Side-chain replacements in an antibody against a PemK/MazF family toxin

A helix-borne tryptophan, followed by a pair of glutamates, marked this site on a type II toxin-antitoxin PemK/MazF family toxin from Bacillales. Nearby loops and strands added leucines and basic side chains.

Target sequence: MISKVKQGDVWLADVVFKGTRQTKQRPVIIVGNELALDVDVIIAPVTSQQPRNKFDVVLEYWEEAGLLKPSTARTSKIISIHGSELKRHLGVLHNHDLERVLHMCRNLF

Starting antibody Fv: VH: QVQLQQWGAGLLKPSETLSLTCAVYGGPVIGYFWSWIRQPPGKGLEWIGEILDNEPWDYNPSLKSRVTMSVDTSKNQFSLKVSSVTAADTAVYFCARLFDVKEGRSVWGKGTTVTVSS VL: QSVLTQPPSASGTPGQRVSISCSGSSSNIGRSSVWWYQQLPGTAPKLLIFLTNKRPSGVPDRFSGSKSGTSASLAISGLRSEDEADYYCAAWDYSLSMWVFGTGTKVTVL

A model of the two together, with the target as the first chain:
């Protein structure tokens, strides 16, 4: 049914901002393993802001990922969202960037 | 299949505000990055900025203080304002979806000629 | 001052190969992919090459792109009269934090 959400995909998704509880559309990376995916997906949000800590990953190949400026993955902000919140597929992370993102996600634990 | 139609006032005096509108046909305005690009007479293209929904994503830093972009979801349109214009703002202004890397496509309006008198 | 410099013009006869250079710096072409836009007379630009060397659907394979170091090149093989247009390179510039376009090259088919 979610026919093709894959780890490393970059999507525009509705994401709730902490503190304000307002939902804004923003790029996200699918970080969840395909074997763990169901109606909910595990994502890391993407921002255009500079990195703030060591878990923020600057994406080197943002252009082929479908982003319009240099962008940063905030791996310390991974969350689970319902698959219906994924609005538009932008592209796929280059393996180099995906490996770095997943490495930091694993290091959270 | 997505098409853009743009309009706005073409002749301005110095210090006025440039206001341009771009209507999106064949697809929704929300869920996409939209851009404005301008082309001064006899010169190349200059990126002005981009917007996602009603949130500015980024502006050309040299223009940022004078530029406002917005989206009107009820009309399926997005808009550009440039305040305090001078003769240097004379150009053809294009609205665009600059690229979609999945399909390798762009969509452009036909352009609006803006002349700022001196 | 222009950040990406192109020759103002290039020409050839039908069937010839024409190459257009785009000279930049380590803050743009040296770090970023290159995009090419074709602007036919009296029309808006359209995407011709993306991610340095990829062609959109519908763009003939006689158009090709490449880069080396801080310079990029668009090649048009088998030149045709419909290729008469202005051509612009584009790239992200990390120092300026913006998209920059080249100065443009007018291709004339003789």
């Amino acid at each position: 049914m979610i026919s093709k959400v894959k780890q490393g995909d970059v999507w525009l998704a509705d994401v709730v901002f902490k503190g304000t509880r307002q939902t804004k559309q923003r790029p996200v990376i699918i970080v969840g393993n395909e074997l763990a995916l169901d109606v909910d997906v595990i994502i890391a949000p993407v921002t255009s802001q500079q990195p703030r800590n060591k878990f923020d990953v600057v994406l080197e190949y943002w252009e082929e990922a479908g982003l319009l400026k240099p962008s940063t993955a905030r791996t310390s902000k991974i969350i689970s969202i319902h698959g219906s919140e994924l609005k538009r597929h932008l592209g796929v992370l280059h393996n180099h960037d995906l490996e770095r993102v997943l490495h930091m996600c694993r290091n959270l634990f | 299949q997505v098409q853009l139609q743009q309009w706005g006032a073409g002749l301005l005096k110095p210090s006025e505000t440039l206001s341009l509108t771009c209507a999106v046909y064949g697809g929704p305005v929300i869920g996409y990055f939209w851009s404005w690009i301008r082309q001064p007479p006899g010169k190349g293209l200059e990126w002005i900025g981009e917007i996602l929904d009603n949130e500015p994503w980024d502006y050309n830093p040299s223009l940022k203080s004078r530029v406002t972009m917005s989206v009107d979801t009820s009309k399926n349109q997005f808009s550009l304002k440039v305040s305090s214009v001078t003769a240097a703002d004379t150009a053809v202004y294009f609205c665009a979806r600059l690229f979609d890397v999945k399909e390798g496509r762009s969509v452009w309006g036909k352009g609006t000629t803006v002349t700022v008198s001196s | 001052q222009s950040v990406l410099t192109q020759p103002p013009s290039a020409s050839g006869t039908p069937g010839q190969r024409v190459s257009i250079s785009c000279s930049g710096s380590s803050s743009n072409i040296g770090r970023s992919s290159v995009w090419w836009y074709q602007q036919l007379p009296g029309t808006a630009p359209k995407l011709l090459i993306f991610l340095t060397n990829k062609r959109p659907s519908g763009v003939p394979d006689r158009f090709s792109g490449s880069k080396s170091g801080t310079s990029a090149s668009l090649a048009i093989s088998g030149l045709r009269s419909e290729d008469e247009a202005d051509y612009y390179c584009a790239a992200w510039d990390y120092s300026l934090s913006m998209w920059v376009f080249g100065t443009g090259t007018k291709v004339t088919v003789l």

Structures and outcomes alike came from computer prediction, with nothing measured in a lab. Antibody residues carry H: or L: for the heavy or light chain and are numbered sequentially along each; unprefixed residues are the target's. The starting design served as the current lead until a variant outranked it.

Trial 1, H:Asp58→Tyr + L:Ser33→Tyr, gave a large predicted loss. H:Asp58 had formed a salt bridge with Lys69, and L:Ser33 had hydrogen-bonded to Glu63. The variant could not be placed reliably, so lost charge and added bulk were only possible causes, and neither replacement could be blamed alone.

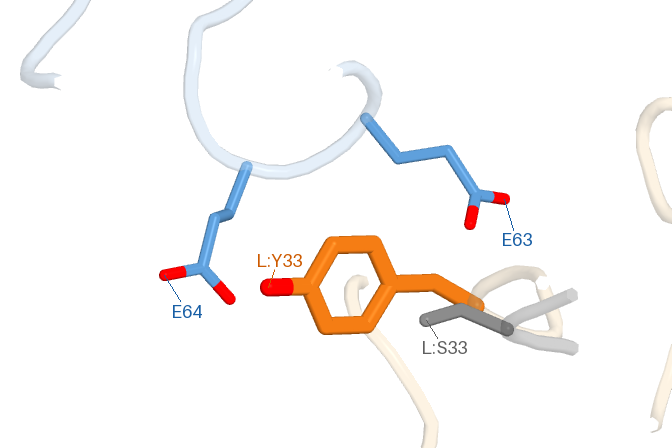
L:Ser33→Tyr laid onto the earlier design's pose, with the old side chain gray, the new one orange and target residues Glu63 and Glu64 blue. Each close-up shows one of several predicted models, with close polar atoms joined by dashes; only those that persist from model to model count as bonds in the text.

In trial 2, H:Phe99→Leu left predicted affinity about the same and was not kept. The phenylalanine, in CDR-H3, had rested against Leu68, whereas leucine found no lasting partner. H:Trp57 gained contacts with Arg26 and Ser48, so the ring was either dispensable or compensated for.

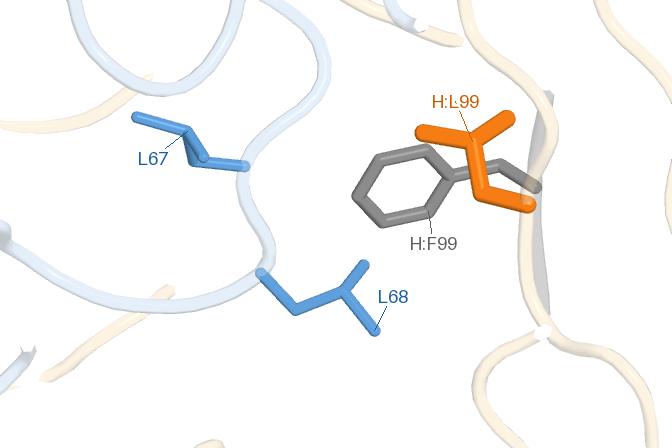
H:Phe99→Leu beside Leu67 and Leu68.

Trial 3, H:Ile30→Arg, produced a predicted gain and became the current lead. The isoleucine in CDR-H1 had made no consistent contact, but arginine formed a salt bridge with Asp14, probably helped by its long reach. H:Glu55 also paired with Arg26, while H:Trp57 met Thr47 and made a backbone hydrogen bond to Ser48.

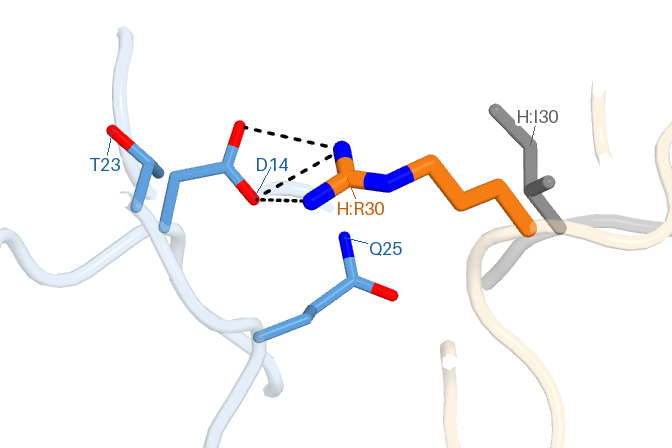
H:Ile30→Arg with Asp14, Thr23 and Gln25.

For H:Phe33→Tyr + L:Trp99→Phe in trial 4, the predicted effect was negative. H:Tyr33 still lay against Leu68. L:Trp99 had touched Trp62 and Leu68 and hydrogen-bonded to the Leu68 backbone, but phenylalanine, with no side-chain donor, kept none of this. That was a plausible cause, though the tyrosine may have contributed.

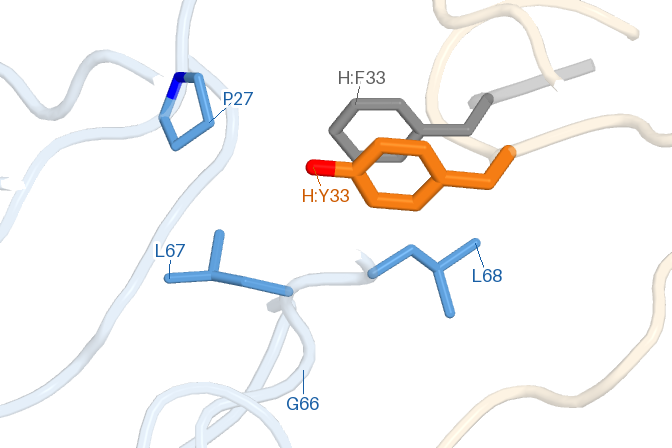
H:Phe33→Tyr near Pro27, Gly66, Leu67 and Leu68.

Predicted affinity decreased with H:Arg30→Ser in trial 5. The Asp14 salt bridge disappeared, along with the H:Glu55 bridge to Arg26 and the contacts of H:Gly31 and H:Asp53 with Gln25. Since both isoleucine and serine ranked below arginine, the position seemed to reward a long, positive side chain.

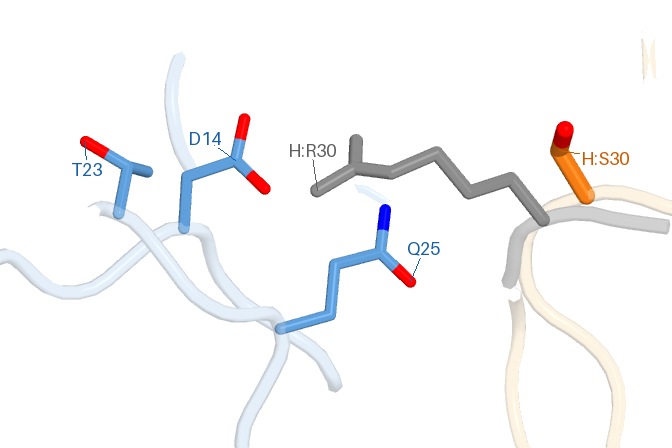
H:Arg30→Ser with Asp14, Thr23 and Gln25.

Trial 6, L:Trp99→Arg, was about level by the score and was not adopted. Arginine gave up this CDR-L3 residue's packing against Trp62 and Leu68 but preserved the hydrogen bond to the Leu68 backbone. Together with trial 4, this suggested that a donor mattered more here than an aromatic ring.

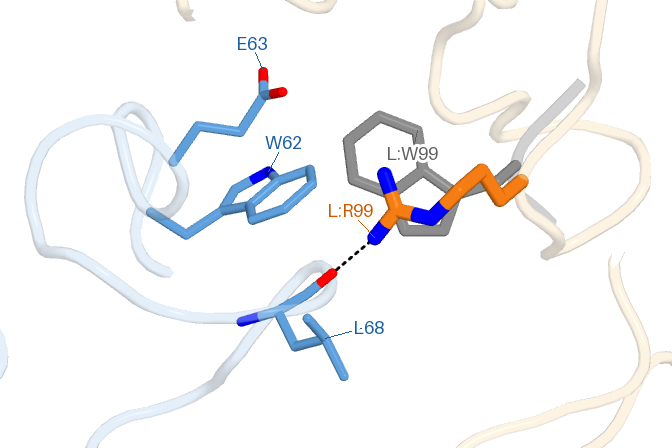
L:Trp99→Arg beside Trp62, Glu63 and Leu68.

In trial 7, H:Tyr32→Phe + H:Asp58→Pro was expected to hurt. H:Phe32 stayed against Arg88 and H:Pro58 against Lys69, but the Lys69 salt bridge was gone. Both trials that removed H:Asp58 fared worse, hinting that its charge was useful, although neither changed it alone.

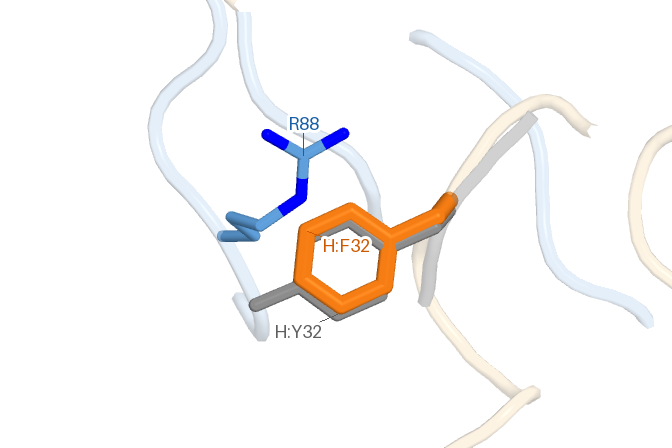
H:Tyr32→Phe next to Arg88.

Trial 8, L:Trp92→Gln, was far inferior by the score. This CDR-L3 tryptophan had spanned Trp62, Lys69 and Pro70. The variant yielded no trustworthy arrangement, but a smaller, polar glutamine would probably cover that surface poorly.

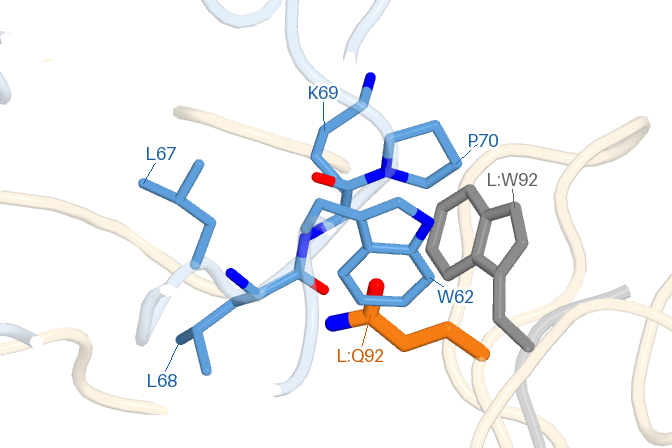
L:Trp92→Gln laid onto the earlier design's pose, near Trp62, Lys69 and Pro70.

With L:Tyr94→Met in trial 9, predicted affinity decreased sharply. Methionine maintained this CDR-L3 position's contact with Pro70 but lost the hydrogen bond to Trp62. Contacts of H:Val101 with Glu64 and L:Trp35 with Glu63 also lapsed. Hydrophobic contact alone apparently could not stand in for a ring bearing a hydroxyl.

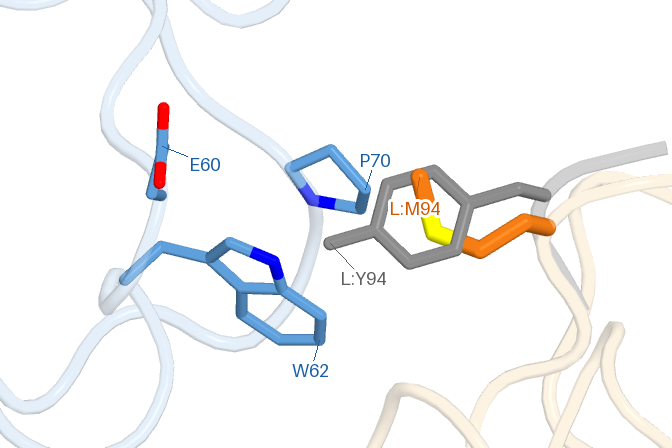
L:Tyr94→Met with Glu60, Trp62 and Pro70.

Trial 10, H:Asp53→Tyr, brought a predicted loss. Both side chains leaned on Gln25 from CDR-H2, so the local contacts did not explain it. Links to Ser48, Glu63 and Glu64 vanished elsewhere, perhaps because the larger ring shifted the fit.

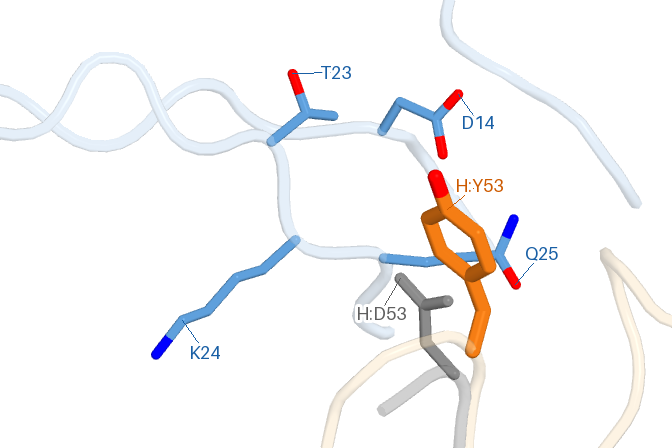
H:Asp53→Tyr near Asp14, Thr23, Lys24 and Gln25.

In trial 11, the predicted effect of H:Phe33→Ile was strongly negative. Isoleucine still reached Leu68 from CDR-H1, but H:Glu50 no longer did, and H:Trp57 parted from Thr47 and Ser48. A flat ring may have supported the packing around Leu68 better than a shorter, branched side chain.

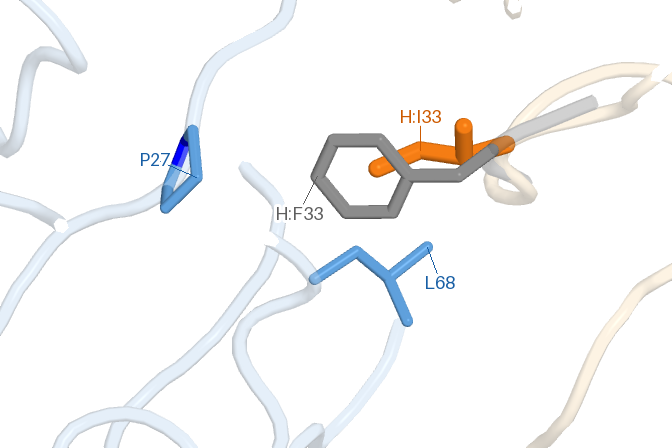
H:Phe33→Ile beside Pro27 and Leu68.

Trial 12, H:Phe99→Glu + L:Ser33→Arg, was expected to help, and both replacements entered the current lead. H:Glu99 retained the Leu68 contact and added a salt bridge with Arg88. In CDR-L1, where serine had only hydrogen-bonded to Glu63, L:Arg33 formed salt bridges with Glu63 and Glu64 and bonded to the Glu60 backbone. Each new charge met its opposite, a likely benefit, but their shares could not be separated.

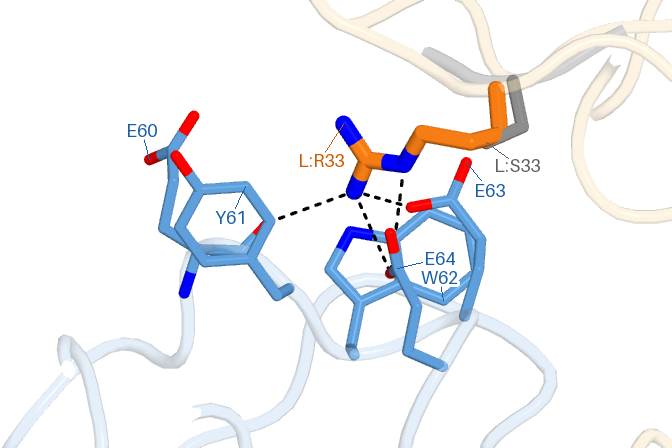
L:Ser33→Arg alongside Glu60, Trp62, Glu63 and Glu64.

With H:Gly31→Asn in trial 13, predicted affinity increased, and the replacement was carried forward. Glycine had bonded to Gln25 and Arg88 through its backbone. Asparagine still hydrogen-bonded to both and also lay against Lys87, while H:Leu52 gained contact with Gln25. The small amide probably filled spare room beside CDR-H1. H:Trp57 lost Thr47 and Ser48 here too, so those contacts seemed inessential.

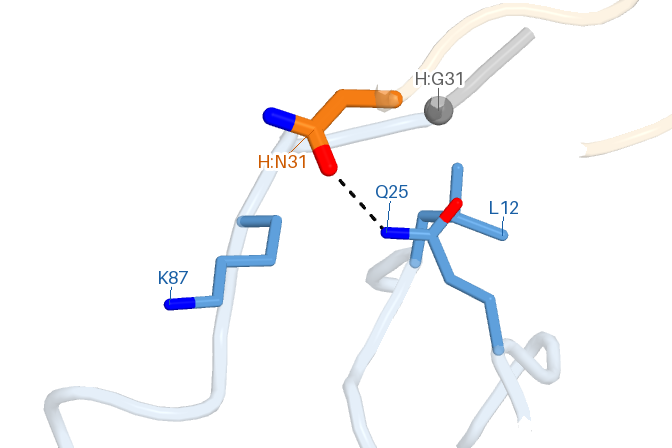
H:Gly31→Asn with Leu12, Gln25 and Lys87.

Trial 14, L:Arg33→Lys, made no clear predicted difference, so arginine stayed. Lysine preserved the packing and backbone hydrogen bond with Glu63 but formed neither salt bridge. Those bridges therefore appeared optional, at least with a positive charge still near the acidic helix.

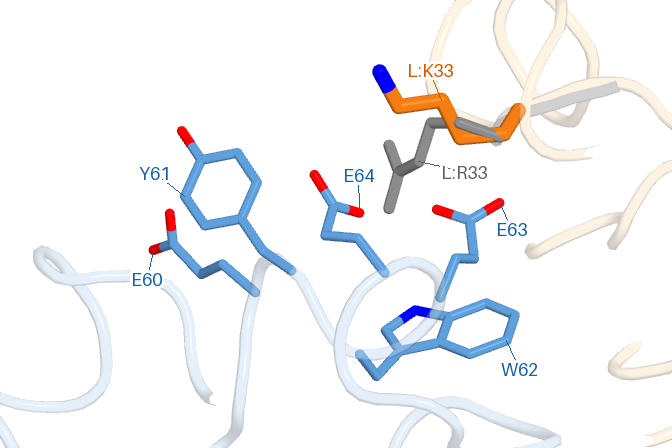
L:Arg33→Lys alongside Glu60, Trp62, Glu63 and Glu64.

In trial 15, H:Glu55→Asp was roughly neutral by the score, and the current lead stood. The shorter acid in CDR-H2 exchanged a salt bridge with Arg26 for contact with Lys24, suggesting tolerance of either arrangement.

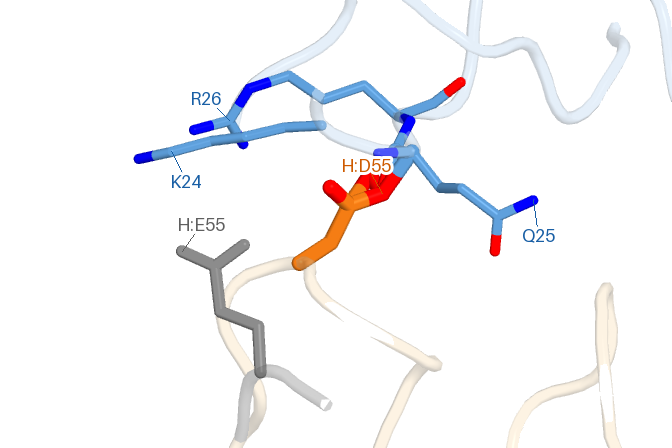
H:Glu55→Asp near Lys24, Gln25 and Arg26.

The best design overall came from trial 13. It carried H:Ile30→Arg + H:Gly31→Asn + H:Phe99→Glu + L:Ser33→Arg, had a confidently modelled interface and was far superior to the start by the score.

Final sequences: VH: QVQLQQWGAGLLKPSETLSLTCAVYGGPVRNYFWSWIRQPPGKGLEWIGEILDNEPWDYNPSLKSRVTMSVDTSKNQFSLKVSSVTAADTAVYFCARLEDVKEGRSVWGKGTTVTVSS VL: QSVLTQPPSASGTPGQRVSISCSGSSSNIGRSRVWWYQQLPGTAPKLLIFLTNKRPSGVPDRFSGSKSGTSASLAISGLRSEDEADYYCAAWDYSLSMWVFGTGTKVTVL

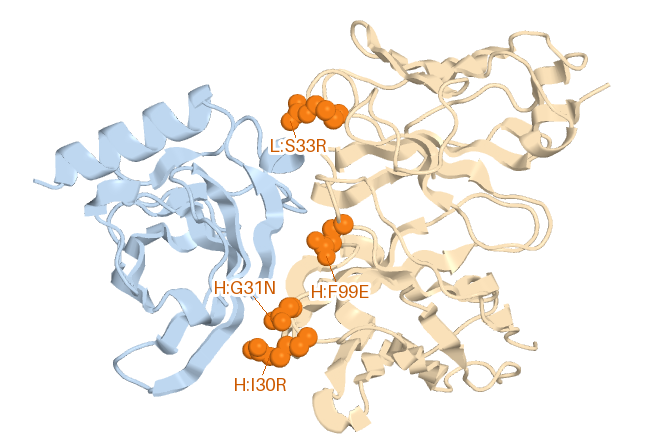
The whole final complex, with the target pale blue, the antibody pale orange and side chains that differ from the start as orange spheres.

For this target, the predictions favored an aromatic core around Trp62 and the Leu68 to Pro70 loop: a broad ring at L:Trp92, a hydrogen-bonding ring at L:Tyr94 and a flat ring at H:Phe33. At L:99, either tryptophan or arginine served as a donor to the Leu68 backbone.

Around that core, they favored polar partners, with H:Arg30 facing Asp14 and H:Asn31 meeting Gln25. Support for acids at H:58 and H:99, opposite Lys69 and Arg88, and for a base at L:33, opposite Glu63 and Glu64, rested on paired replacements and was less certain. The predictions argued against non-aromatic side chains at H:33, L:92 and L:94, a bulky ring at H:53 and loss of the charge at H:30.